The target is a polymer-forming cytoskeletal protein from Steroidobacteraceae: MSNPYDTASERMSILPPTLRFKGELSADEDLLIQGQIEGTIKHTQRVTVGKEGKVKASITAQTIKVEGTVEGDLHAERSVYVEESGNLRGNIHAPSVCLVEGSKFNGAVDMDSKKSAQLRGKTGT

We start from this minibinder: SKYKLYISNQYDGGKGNSELELEPDEKDPNRIIISAQEGKKVKEKSFLVEEVKNMSYKELFKLVQ

Here is the predicted structure of the unmutated complex.
């Protein structure tokens, strides 16, 4: 039985426009990226690259929303949204992809099952 | 992969209230469902992946109409 006070996510990390980070970023909450990130982002929740965000990284999350600039591969367990102001160059791996009018996207969309990729790795004798 | 398509969407400066959603067609592994929404109006159709790969946003939206 869920606690009503725990149904809303109150934890959101905001990476400000002045932030410049190179490396591996891991979070367990919603993330709004308004700064410059280069490397790898591993996240279990929702990631938004805001309008001021500039990301050159691979991103793994449940849901990924692109309002800013992203160069790299996106791996989402649920969905990827490329919003009106978004500019994405790279590949999307997700079961659902939403492109909003005005968005820029150049790359492949792969909606394959993640089970198949994981099983292939396990059985690679 | 079965549901891999390339999209080259270089649409710049759009001001519409439309969006496209792409999902696998669970009934046919060679097809995808494209849903087009404009305001409160929603239309969707199933297409062969080969029919729609390498299309722009505007071309895809037009196909669903």
């Amino acid at each position: 039985m869920s606690n009503p006070y725990d149904t809303a996510s109150e934890r959101m990390s905001i990476l400000p426009p002045t932030l410049r980070f190179k490396g591996e970023l891991s979070a367990d909450e919603d993330l709004l990226i308004q700064g410059q990130i280069e490397g790898t982002i591993k996240h279990t929740q929702r990631v938004t690259v805001g309008k001021e965000g500039k990301v050159k990284a691979s991103i793994t999350a449940q849901t990924i929303k692109v309002e800013g600039t992203v160069e790299g591969d996106l791996h989402a367990e649920r969905s990827v949204y490329v919003e009106e102001s978004g500019n994405l160059r790279g590949n999307i791996h997700a079961p659902s992809v939403c492109l909003v009018e005005g968005s820029k996207f150049n790359g492949a969309v792969d909606m394959d099952s993640k089970k198949s990729a994981q099983l292939r790795g396990k059985t690679g004798t | 992969s079965k549901y891999k398509l390339y999209i080259s969407n270089q649409y710049d400066g759009g001001k519409g209230n439309s969006e496209l959603e792409l999902e696998p067609d669970e009934k046919d592994p060679n097809r995808i469902i494209i849903s087009a929404q404009e305001g409160k109006k929603v239309k969707e159709k199933s297409f062969l992946v080969e029919e729609v790969k390498n299309m722009s946003y505007k071309e895809l939206f037009k196909l669903v109409q």

Nothing here has been tested at the bench; structures and effects on binding alike are predictions.

Our first candidate is N9Q. The binder's N9, on its first strand, hydrogen-bonds to target S103 and pairs backbones with target F105. The change is predicted to impair binding. No reliable pose emerges, so we can only guess that the longer amide fits this setting poorly.

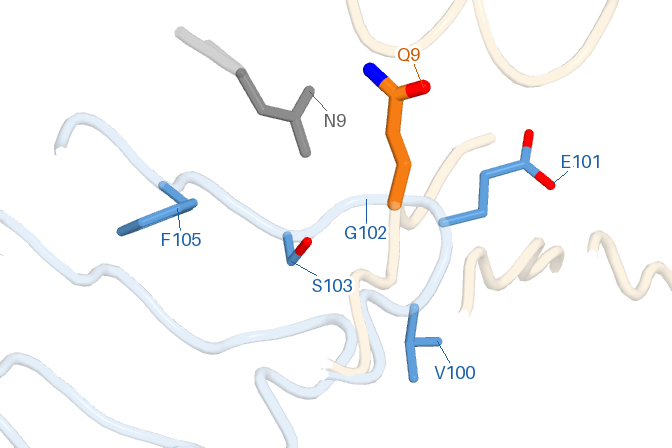
N9Q, overlaid on the earlier pose near target S103 and F105, with the old side chain gray, the new orange and target residues blue. Only one of the repeated predictions is pictured each time, with dashes for its possible hydrogen bonds; some don't hold up in repeat predictions, and the text doesn't count them.

Next comes Y6N/N9Y/D12E. Besides replacing N9, it alters Y6, which rests on target G107 and A108, and D12, which grazes target G102. It ranks worse, and its placement is uncertain. Losing the N9 amide may matter, but we cannot separate the changes.

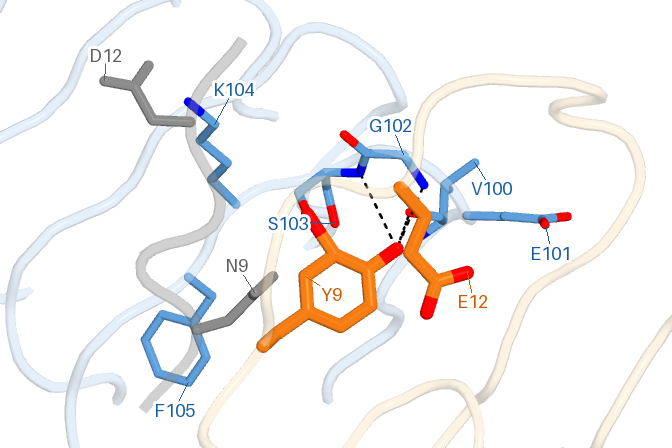
N9Y and D12E beside target G102, S103 and F105.

Y11D replaces a loop tyrosine lying against target G102. This candidate is superior by the score and becomes the incumbent. The aspartate makes no stable target contact, and binder N9 and Y57 each lose a hydrogen bond, so the contacts don't explain the gain.

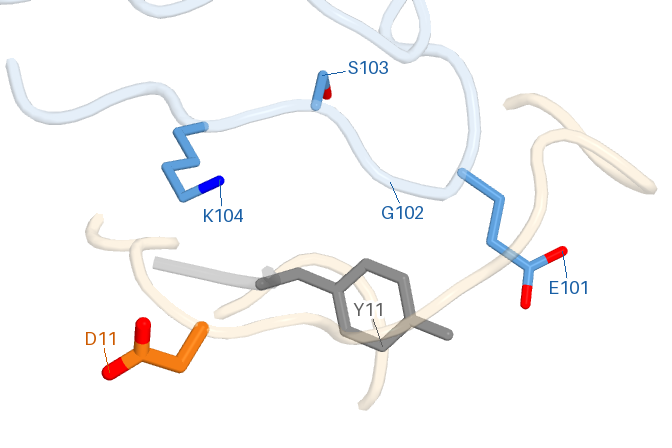
Y11D near target E101, G102 and K104.

Now take I7R/G14A/E19L. I7 sits against target L99 and F105, G14 skims the target's E101 loop, and E19, on the second strand, lies across target C98 and V100. The combination is predicted to be strongly deleterious. There is no dependable pose; putting arginine's charge into a hydrophobic patch is one plausible cause.

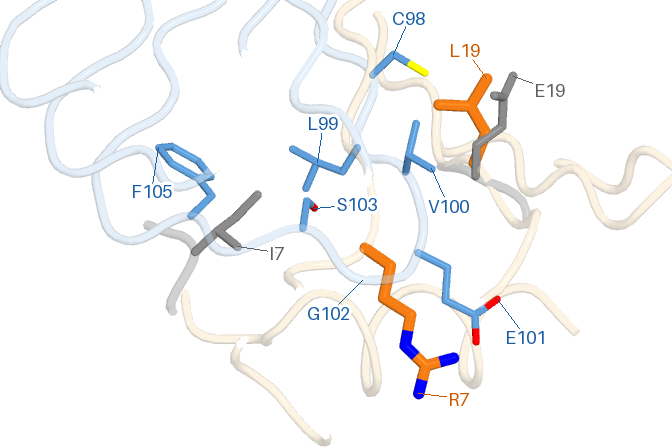
I7R and E19L, overlaid on the earlier pose near target C98, L99, V100 and F105.

Y3R alters a loop residue that touches target M111 and hydrogen-bonds to its backbone. It ranks far better, giving us a new incumbent. Arginine keeps both contacts, and binder Y6 gains packing against target A108. That hardly explains so large a gain, though attraction to the nearby target D110 and D112 may contribute.

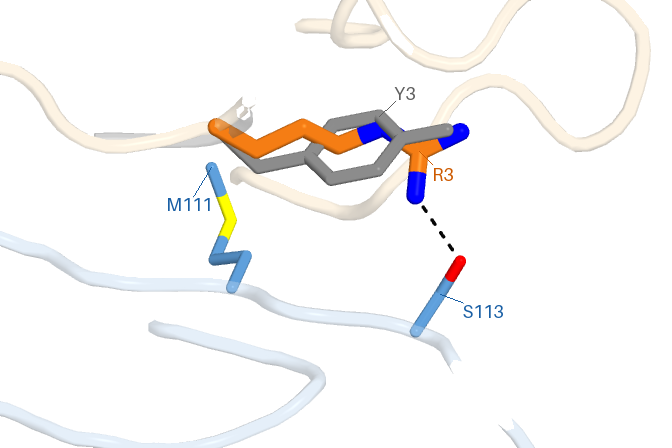
Y3R beside target M111 and S113.

R3Y/S18R/E21M restores that tyrosine and replaces S18 and E21, which hydrogen-bond to target E101 and S96 respectively. By the score, it is far inferior. R18 forms a salt bridge with target E101 and M21 reaches target C98, while binder N17 loses its bond to E101. The new contacts apparently cannot offset the losses, probably including that of R3.

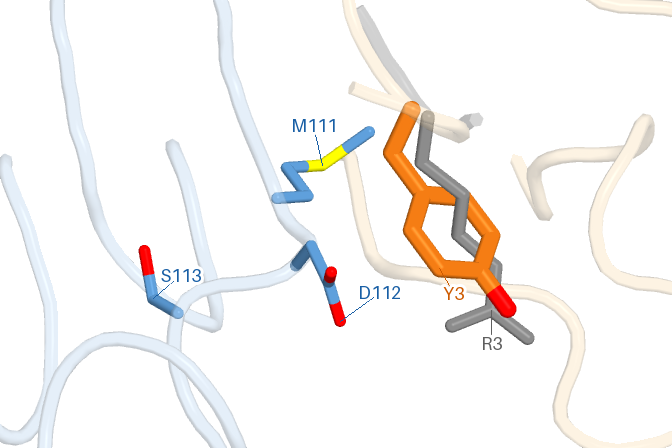
R3Y near target M111 and D112.

With K4R, we change a first-strand lysine that rests against target A108 and D110. This is predicted to improve binding, and we carry it forward. Arginine retains that packing and adds a salt bridge to D110, perhaps because its broad guanidinium group reaches the carboxylate more easily.

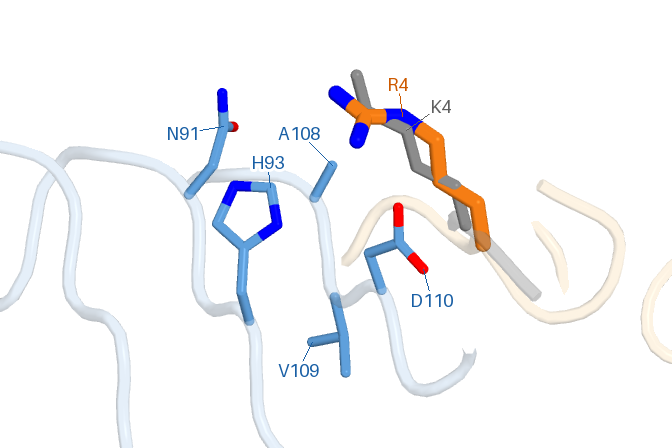
K4R beside target A108 and D110.

Consider I7V/N9Q/E26T. I7 touches target L99 and F105, N9 bonds to the target backbone at S103 and F105, and E26 has no lasting target contact. The candidate ranks better and takes over as incumbent. V7 keeps F105 but gives up L99, T26 stays unengaged, and Q9 adds hydrogen bonds to the target's V100 backbone and S103 side chain. Those bonds may help, but N9Q alone was deleterious earlier, so any benefit seems to depend on its surroundings.

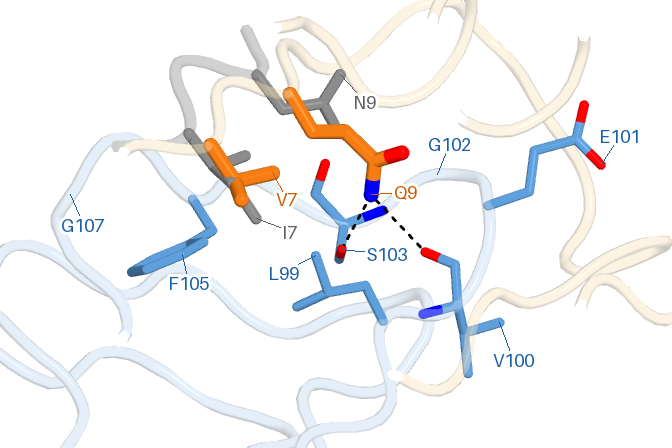
I7V and N9Q among target L99, V100, S103 and F105.

L20Y changes a second-strand leucine whose backbone pairs with target L99. It is predicted to impair binding severely. The binder finds no convincing placement; possibly the larger ring disturbs the packing that holds this strand in position.

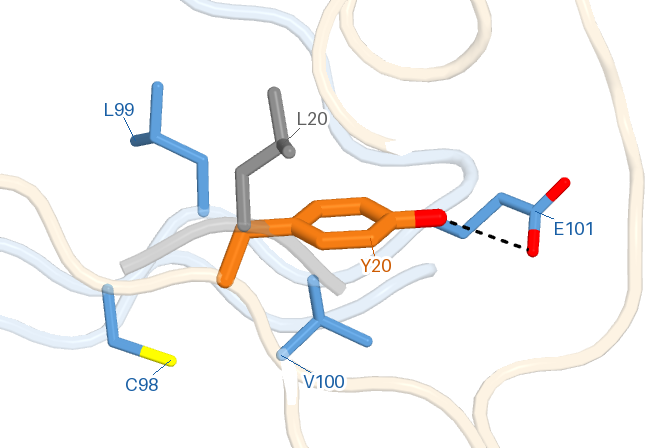
L20Y near target C98, L99 and V100.

In L5I/K15N/S18Y, the outgoing L5 pairs with and leans on target V109, K15 brushes target E84 and E101, and S18 hydrogen-bonds to E101. This one ranks far worse. Backbone pairing survives and N15 remains peripheral, but I5 loses the V109 packing and Y18 trades some hydrogen bonding for packing on E101. Either loss could be responsible.

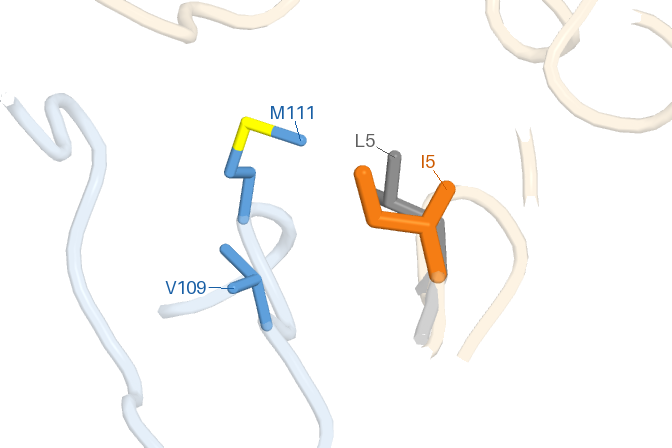
L5I beside target V109 and M111.

Here is R3Y on its own. In the incumbent, R3 now has a salt bridge and a backbone hydrogen bond to target D112, besides pairing with target M111. The reversal is predicted to be highly deleterious. Tyrosine holds M111 but loses D112, and binder S1, K2 and R4 shed contacts with target D110 or D112. Arginine seems to secure this whole end against the acidic patch.

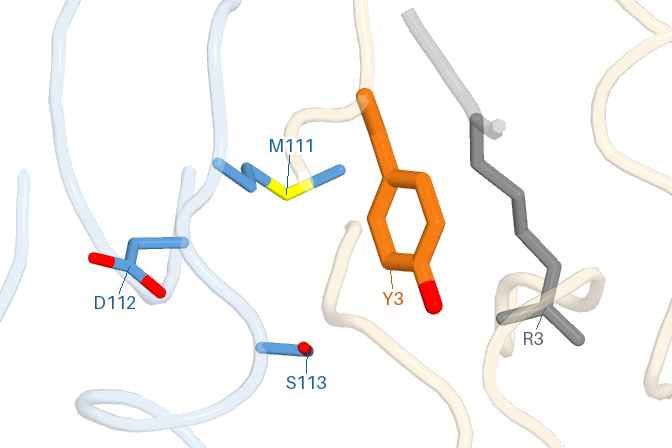
R3Y beside target M111, D112 and S113.

Q9E puts an acid in place of the amide that hydrogen-bonds to target V100 and S103. The result is far inferior by the score. Only the backbone pairing with target F105 remains. The likely reason is that glutamate, despite its similar shape, cannot donate hydrogen bonds to backbone carbonyls.

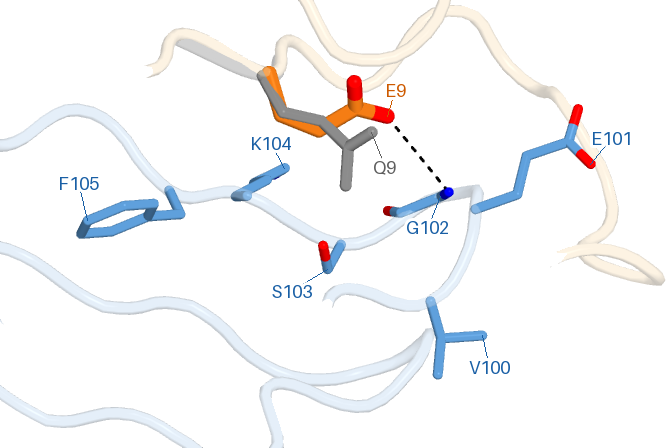
Q9E near target V100, S103 and F105.

P24V takes us to the end of the second strand, where proline touches target P95 and M111. The change is predicted to be roughly neutral, so the incumbent stays. Valine keeps both contacts and, having the backbone NH that proline lacks, hydrogen-bonds to P95. Losses elsewhere, including binder I32's contact with M111, may cancel that gain.

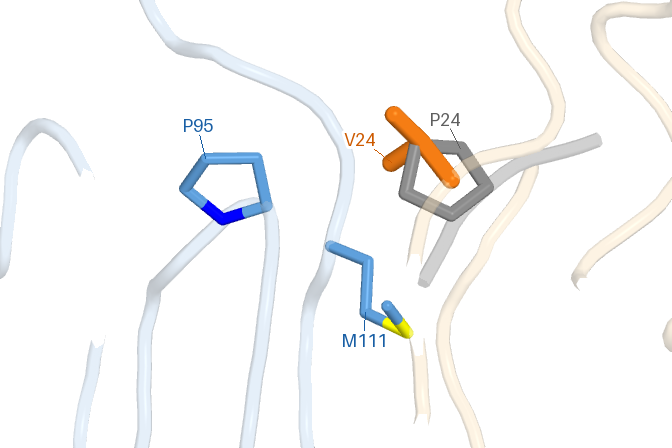
P24V beside target P95 and M111.

E19D shortens the side chain lying over target C98 and V100. It ranks much worse, with no trustworthy pose. Since the charge is unchanged, glutamate's extra reach, or its greater compatibility with a strand, probably matters.

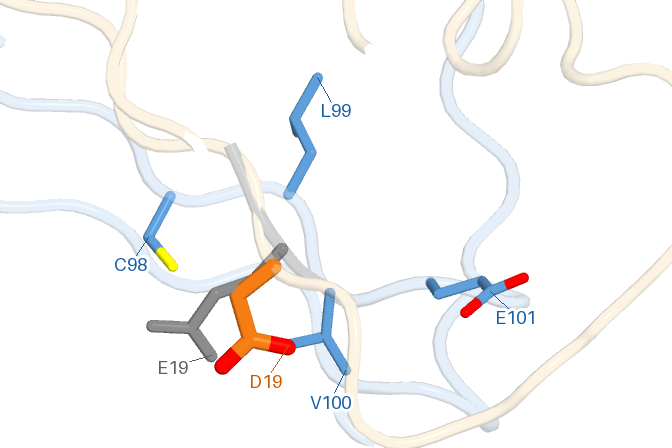
E19D near target C98 and V100.

P24Y returns to the proline touching target P95 and M111. This is predicted to impair binding greatly. Tyrosine makes the same backbone bond as valine, but exchanges the packing on both residues for contact with target S113, while binder K2 and R3 lose their bonds to target D112. The ring may be too bulky for this corner.

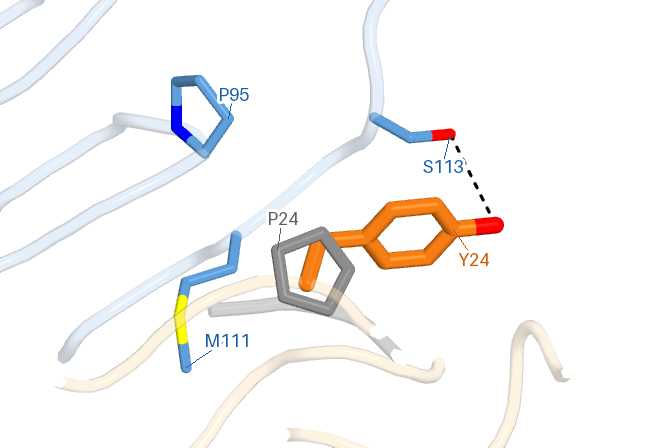
P24Y among target P95, M111 and S113.

R3N/S18W/Y57M replaces the partners of target D112 and E101, along with a helix tyrosine resting on target L99 and E101. The candidate is inferior by the score. N3 loses D112, W18 still hydrogen-bonds to E101, and M57 touches target L99 and V100. The missing salt bridge is a reasonable suspect, though it isn't isolated here.

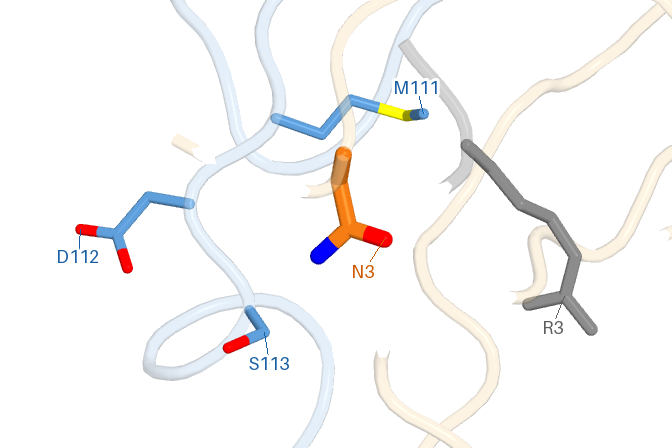
R3N beside target M111 and D112.

V7Y/E23V/Y57N alters V7 against target F105, E23 against target S96, and Y57 against target L99 and E101. It ranks far worse. Without a credible pose, we can only suggest crowding at binder position 7 or lost support from the helix.

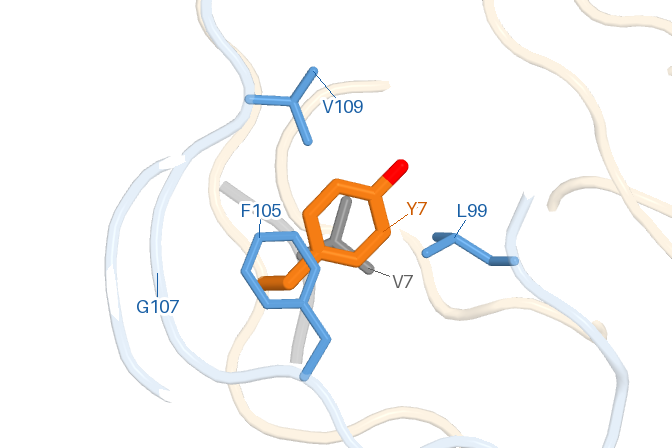
V7Y near target L99, F105 and V109.

L5W enlarges the first-strand leucine that pairs with and touches target V109. The change is predicted to be strongly deleterious. The binder's placement becomes uncertain, presumably because an indole cannot fit where leucine did.

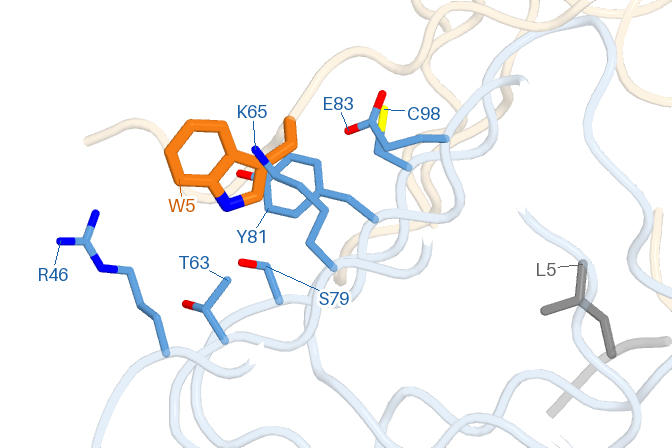
L5W, overlaid on the earlier pose, with target residues including R46, Y81 and C98.

The best design, then, comes from the eighth candidate and carries Y3R/K4R/I7V/N9Q/Y11D/E26T. It ranks far better than the start and has a confidently predicted interface.

Its sequence is: SKRRLYVSQQDDGGKGNSELELEPDTKDPNRIIISAQEGKKVKEKSFLVEEVKNMSYKELFKLVQ

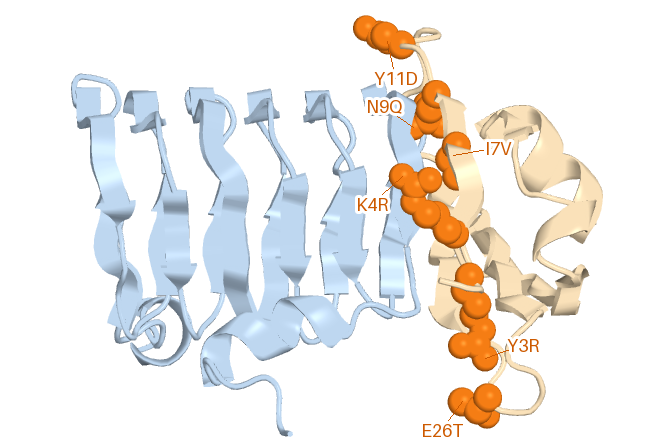
The final complex, with the target pale blue, the binder pale orange and side chains that differ from the start as orange spheres.

So what does this target want? The predictions favor two binder strands pairing with its backbone: positions 5, 7 and 9 along target V109, G107 and F105, and positions 18, 20 and 22 along target E101, L99 and V97.

Near target D110 and D112, they favor arginine, most clearly at binder position 3 but also at 4, although R4's salt bridge does not persist in the final model. Along the binder's strands they favor modest aliphatic side chains, leucine at 5 and 20 and, less certainly, valine or isoleucine at 7. Position 9 prefers an amide, its best length depending on context, and 19 prefers glutamate to aspartate. Aspartate outranks tyrosine at 11, for unclear reasons, while S18 and Y57 are never changed alone, so their importance remains open.

Above all, the predictions argue against giving up R3, putting an acid at 9, shortening E19, or placing large aromatic rings at 5, 20 or 24.